Client: The target is the anti-sigma B factor antagonist from Streptomyces.

Target sequence: MTGTKDFQAITLVREDRTTIVVSGELDHATSPQLQEAADQALADRPHRIEVDFDQVTFCDFSGLNVLLGARATFLGSRASTCVETPFTVVRAHAPVTRLFQLTEAGPLFGIERPPSRSRSSTSS

Starting binder: MSEEEKRALAEVLRELVDLTLEHYRRKHSSESAVYRFIAKGLVGFAYEAGRIAGSLRIYREVLDVVLEVLRAAGIPAREIRQGAREAAAQ

Here is the predicted structure of the unmutated complex.
């Protein structure tokens, strides 16, 4: 019992990805539940991991650090680096979206990404 | 890290700290404990950045941004140091 009754982290396994659906307040009391969900998703070795933040009402650094660590582990375990965005956080709100964009866009974390080749979907 | 990347990071971190303070104040948490949680979390973020990058330079650059954000948020130096010690212990 986490003391936060509204928090959930539910794993949905799909053909081409695993989605962790997070809802409620992600803070120091609830981040262990997210850690467990992330650890299980990593152990399953899906092609992609997606973390859906649409129903997240609050997120602090306890939760963010779980996601950053999980992302780093997932990307590191993929020695070939064969997909464009194999670990993503979706439907988050600012400022969470901006933090994850910074971690994907450059050498902030030292994870090299091939430059995304625009097909007309980038803002220019 | 470029100067633009540091500014963007600082802005995001400041916003997250403000939201976090509001969250825990609404829950009537001890201010001292909240300050330590925030400091531990942000210094932990700098550790993650350095570890992912394999770079002490990235760690130091991110930590400098983190420390300025914590100071600007009004978090006392004592809690910043204690949170940093807790982050280093993990």

Consultant: Every structure and outcome here is a computed prediction, not a measurement.

Client: What does the first mutant, E15D/L16V/K27R, do?

Consultant: In the binder's first helix, Glu15 touches target Pro95, Leu16 touches target Phe61 and Pro95, and Lys27 forms a salt bridge with target Glu25. Predicted binding is stronger, making this the best design so far and the basis for what follows. The binder shifts: Asp15 has no steady partner, Val16 meets target Phe61 and Leu99, and Arg27 keeps the bridge. The new seating may fit better, but no single change can take the credit.

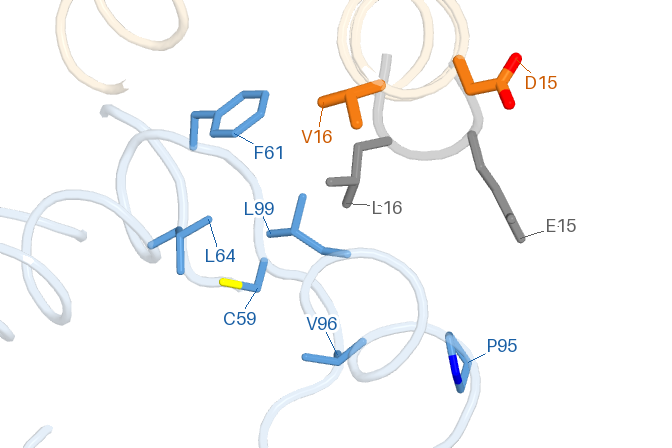
L16V and E15D near target Phe61, Pro95 and Leu99, with old side chains gray, new ones orange and target residues blue. Each close-up shows one of several predicted models, with close polar atoms joined by dashes; the discussion ignores those that don't recur across predictions.

Client: What about H23Y?

Consultant: Binder His23, in the first helix, lies against target Glu25 and Phe58 and hydrogen-bonds to Asp27. The change is predicted to be harmless, but brings no gain and is not kept. Tyrosine retains those partners and adds a hydrogen bond to Glu25, suggesting that either polar ring suits this acidic loop.

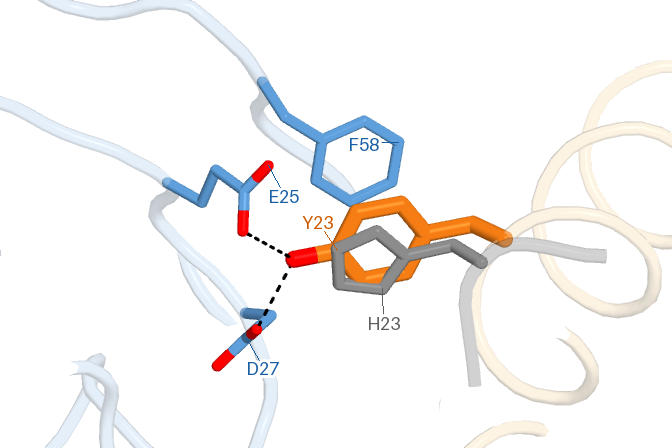
H23Y beside target Glu25, Asp27 and Phe58.

Client: And E48Y, in the second helix?

Consultant: Binder Glu48 rests on Asn65 and Leu68 of a target helix. Predicted binding is about the same, so glutamate stays. Tyrosine also reaches target Gly69, while binder Arg51 loses its hydrogen bond to target Thr73. The gains and losses may cancel.

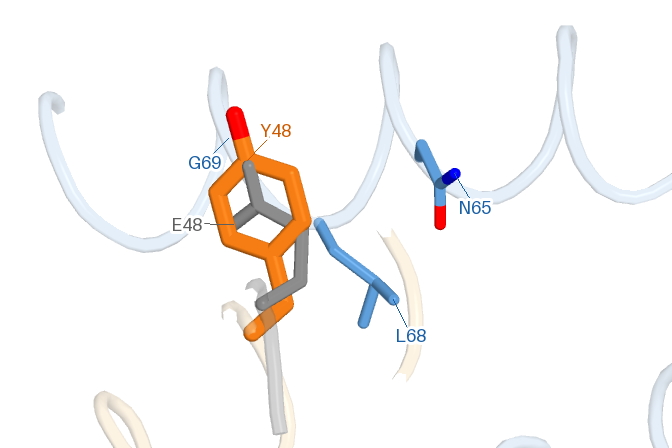
E48Y with target Asn65, Leu68 and Gly69.

Client: How does Y24T/R27S/H28S fare?

Consultant: Binder Tyr24, in the first helix, sits against target Asp27 and His28, hydrogen-bonding to that histidine's backbone and to target Asp60. Binder Arg27 pairs with target Glu25, while the binder's own His28, in a loop, has no steady partner. This mutant is expected to reduce affinity sharply. No reliable bound arrangement emerges, perhaps because threonine and serine are too short to reach the target's acidic groups.

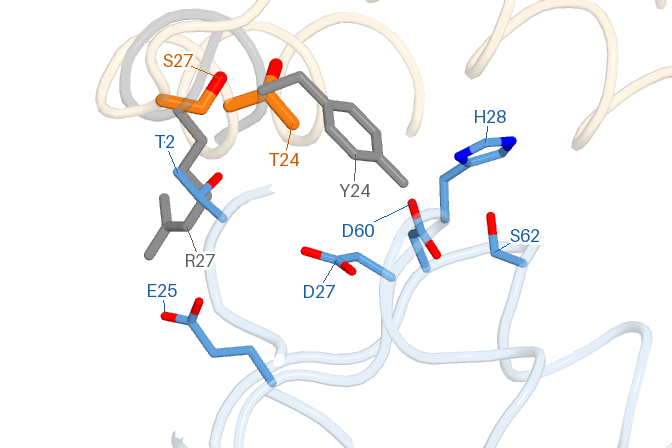
Y24T and R27S overlaid on the earlier pose, near target Glu25, Asp27, His28 and Asp60.

Client: What happens with H23Y/R27K/I52V?

Consultant: Binder His23 and Arg27 engage the target loop around Glu25, and Ile52, in the second helix, touches target Leu68. The combination is predicted to be neutral and is not carried forward. Tyr23 hydrogen-bonds to target Glu25 and Asp27, Lys27 preserves the salt bridge, and Val52 meets target Leu108 instead. Each replacement seems to keep enough of the original chemistry.

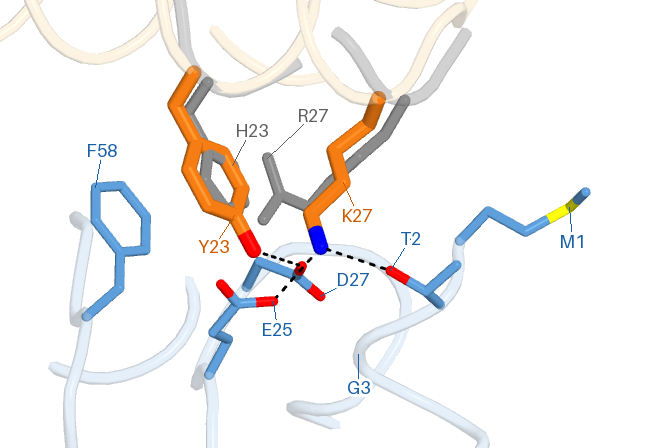
H23Y and R27K with target Glu25, Asp27 and Phe58.

Client: And V12I/R27P/R51V?

Consultant: Binder Val12, in the first helix, touches target Leu102 and Thr103, and Arg27 pairs with target Glu25. On the second helix, Arg51 contacts target Ala72 and hydrogen-bonds to Thr73. Predicted binding is much weaker. Ile12 retains only Leu102, and neither Pro27 nor Val51 holds a steady contact. Losing the polar links probably matters, and proline may also distort the helix.

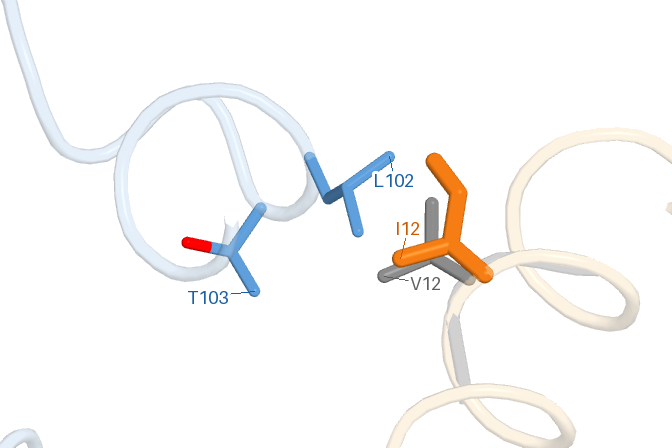
V12I beside target Leu102 and Thr103.

Client: What comes of L19Y/L42E/F45L?

Consultant: Binder Leu19 only grazes target Phe58 and Arg98. In the second helix, Leu42 touches target Phe61, while Phe45 covers target Phe61, Leu64 and Leu68 and makes a backbone hydrogen bond to Asn65. These changes are predicted to be very harmful. The binder cannot be placed with confidence. A charge beside Phe61 and a smaller residue at binder position 45 could each spoil the hydrophobic packing.

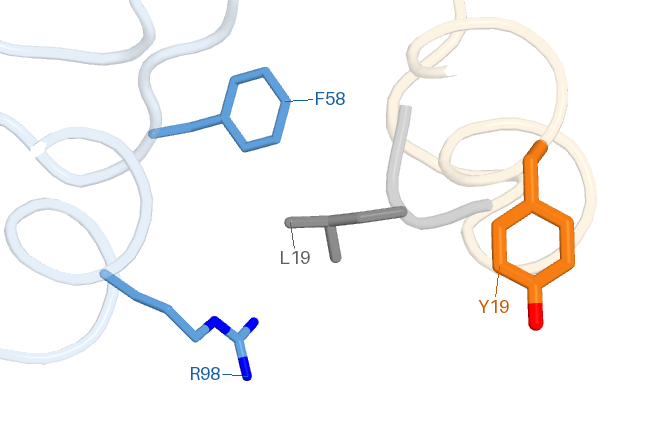
L19Y overlaid on the earlier pose, near target Phe58 and Arg98.

Client: How about F37M/K40R/F45L?

Consultant: Binder Phe37 and Lys40, in the second helix, both touch target His28, and Phe45 covers the patch around target Phe61. Predicted binding is far weaker here too. The binder shifts, with Met37 still on His28, Arg40 just brushing it, and Leu45 against target Phe61, Leu64 and Phe109. Both mutants containing F45L fare badly, which suggests a need for a large ring, though neither isolates that change.

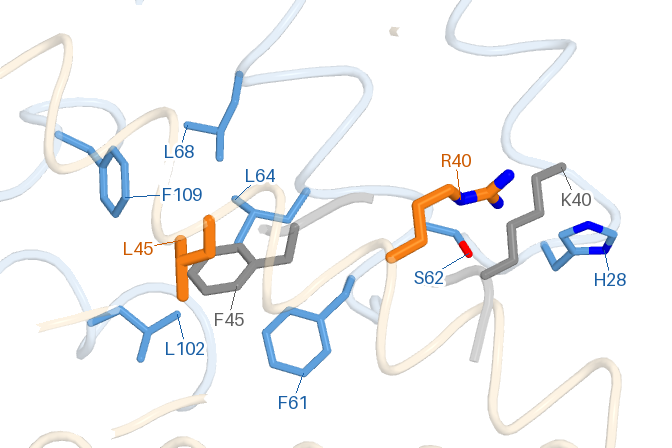
F45L and K40R with target His28, Phe61, Leu64 and Phe109.

Client: What does R27K/F37Y/E48F do?

Consultant: Binder Arg27 pairs with target Glu25, Phe37 leans on target His28, and Glu48 lies on target Asn65 and Leu68. Expected affinity is essentially unchanged, and the mutant is set aside. Lys27 and Tyr37 keep the same partners, and Phe48 adds target Gly69. As with E48Y, the hydrogen bond to target Thr73 disappears, so a ring here may simply trade contacts.

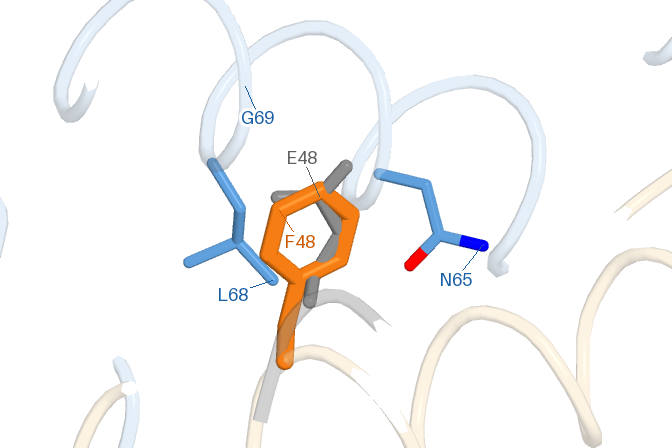
E48F beside target Asn65, Leu68 and Gly69.

Client: And H23I/R27Y/R51V?

Consultant: Binder His23 hydrogen-bonds to target Asp27, Arg27 bridges to target Glu25, and Arg51 hydrogen-bonds to target Thr73. Together the changes are expected to reduce affinity greatly. There is no dependable complex to inspect, but isoleucine and valine side chains cannot hydrogen-bond and tyrosine lacks a positive charge, so lost polar pairing is a plausible cause.

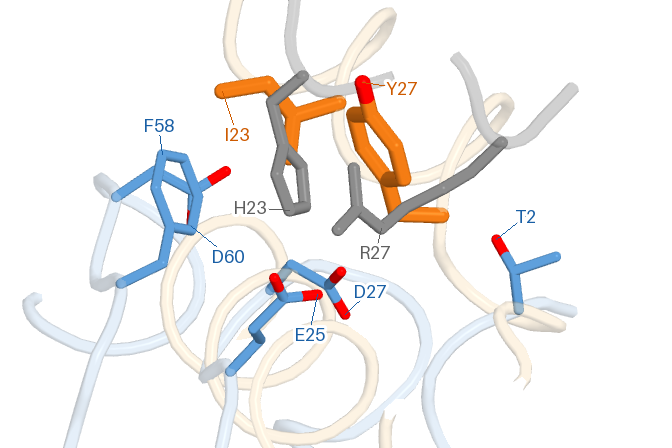
H23I and R27Y overlaid on the earlier pose, near target Glu25, Asp27 and Phe58.

Client: What if V16L restores the starting residue?

Consultant: Binder Val16 sits against target Phe61 and Leu99. The reversal is predicted to be harmless, without being helpful, so valine stays. Leucine touches target Phe61, Leu64 and Pro95 as the binder shifts, and binder His23 loses its hydrogen bond to target Asp27. Either aliphatic residue seems acceptable, so L16V alone is unlikely to explain the first mutant's gain.

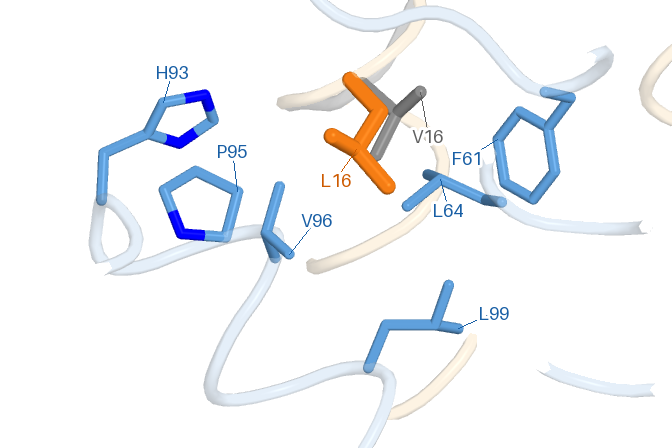
V16L near target Phe61, Leu64, Pro95 and Leu99, with the old binder overlaid on the new pose.

Client: How does V12T/H23F/F37N compare?

Consultant: Binder Val12 touches target Leu102 and Thr103, His23 hydrogen-bonds to target Asp27, and Phe37 rests on target His28. Predicted binding is much weaker. Thr12 only skims its partners, Phe23 lies on target Phe58 and Pro95, and Asn37 hydrogen-bonds to target His28. Binder Tyr24 also loses its hold on target Asp27 and His28. Since tyrosine is tolerated at position 23, phenylalanine's lack of a polar group may contribute.

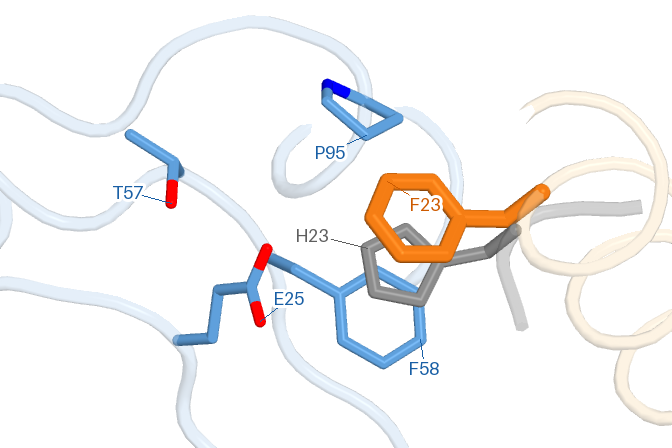
H23F near target Glu25, Phe58 and Pro95, with the old binder overlaid on the new pose.

Client: What about Y24N alone?

Consultant: Binder Tyr24 lies on target Asp27 and His28, hydrogen-bonding to the His28 backbone and Asp60. This single change is predicted to be severely harmful. No convincing bound pose remains. Asparagine can form hydrogen bonds, but probably lacks the reach and ring surface to span these target loops.

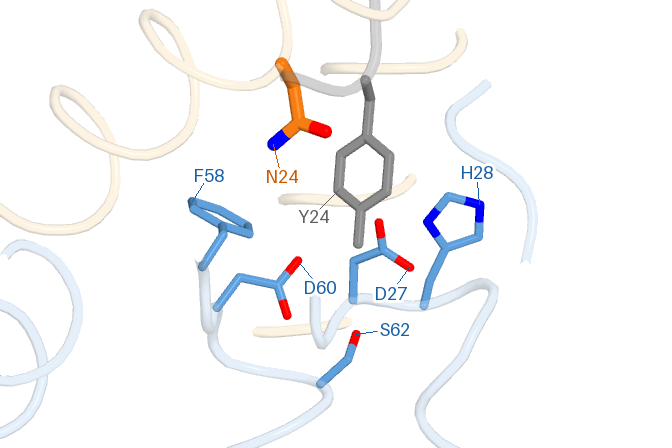
Y24N with target Asp27, His28 and Asp60.

Client: And V12L/Y24F/R27K?

Consultant: Binder Val12 contacts target Leu102 and Thr103, Tyr24 links target His28 and Asp60, and Arg27 pairs with target Glu25. The mutant is expected to reduce affinity steeply, and its placement is uncertain. Lys27 is tolerated in other mutants, so suspicion falls on the missing tyrosine hydroxyl, although the bulkier Leu12 may share the blame.

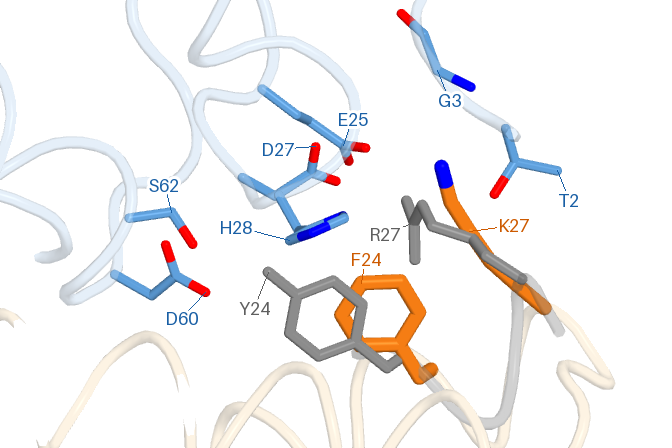
Y24F and R27K overlaid on the earlier pose, near target Glu25, His28 and Asp60.

Client: What does F45W do?

Consultant: Binder Phe45 lies on target Phe61, Leu64 and Leu68, with a backbone hydrogen bond to Asn65. The change is expected to enhance affinity and is carried forward into the best design so far. Trp45 keeps target Phe61 and reaches Thr103, while the other contacts of Phe45 drop away. The larger ring may fill the space between target helices better, but the contacts alone do not explain the gain.

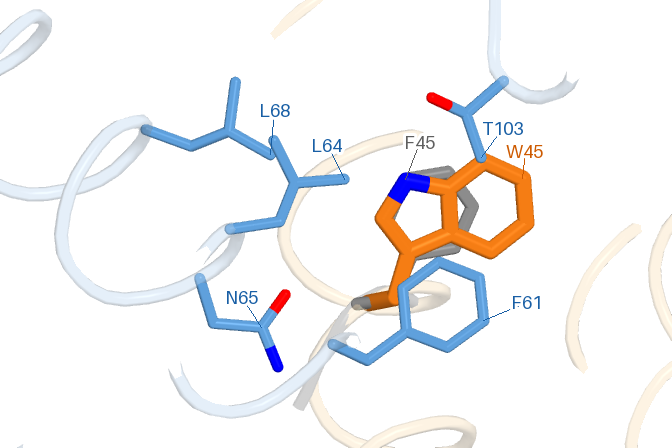
F45W among target Phe61, Leu64, Asn65, Leu68 and Thr103.

Client: How does V16F/Y24R/F37M fare on that design?

Consultant: Binder Val16 touches target Phe61 and Leu99, Tyr24 hydrogen-bonds to target His28 and Asp60, and Phe37 rests on that same histidine. Predicted binding is far weaker, with no trustworthy pose. Losing Tyr24 is a likely cause, as every mutant lacking it suffers, and Phe16 may add crowding.

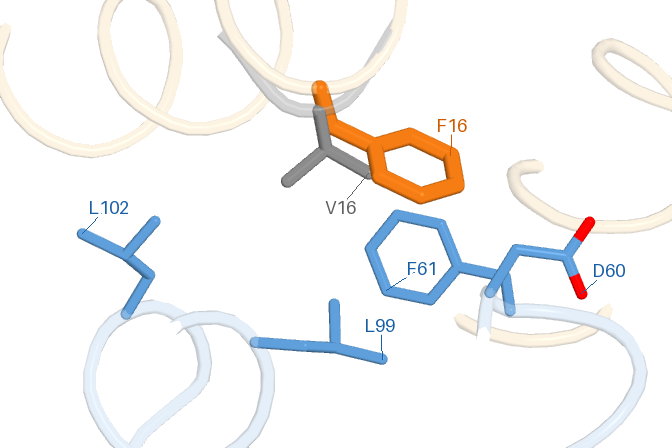
V16F overlaid on the earlier pose, near target Phe61, Leu99 and Leu102.

Client: Which design is best overall?

Consultant: The one carrying E15D/L16V/K27R/F45W. Its predicted binding is far stronger than the starting binder's, and its interface is modelled with confidence, including a salt bridge from binder Asp15 to target Arg98.

Final sequence: MSEEEKRALAEVLRDVVDLTLEHYRRRHSSESAVYRFIAKGLVGWAYEAGRIAGSLRIYREVLDVVLEVLRAAGIPAREIRQGAREAAAQ

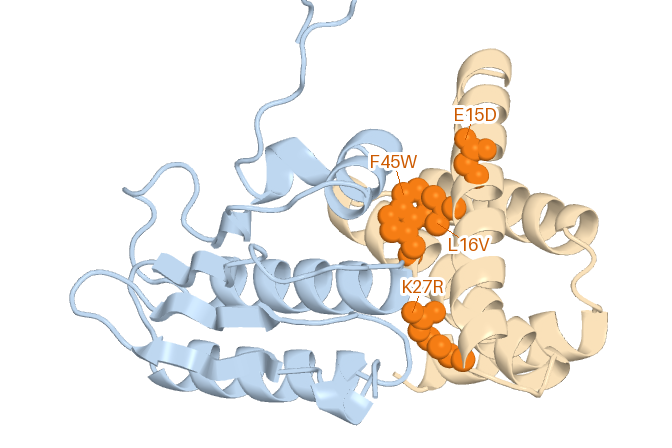
The final complex, with the target pale blue, the binder pale orange and side chains that differ from the start as orange spheres.

Client: So what does this target want from a binder?

Consultant: The predictions favor polar partners for its acidic loops. Binder Tyr24 is the clearest requirement, linking target His28 and Asp60. Beside it, they favor a hydrogen-bonding ring at position 23, histidine or tyrosine, facing target Asp27, and arginine or lysine at 27 facing target Glu25.

Around target Phe61 they favor hydrophobic binder residues: tryptophan over phenylalanine at 45, valine or leucine at 16, and the retained Leu13 and Leu42. Binder position 48 accepts aromatic rings without benefit.

Above all, they argue against replacing Tyr24. Nonpolar residues at 23, uncharged ones at 27, glutamate at 42, leucine at 45, valine at 51 and replacements for Val12 also look risky, though that evidence comes only from combined changes.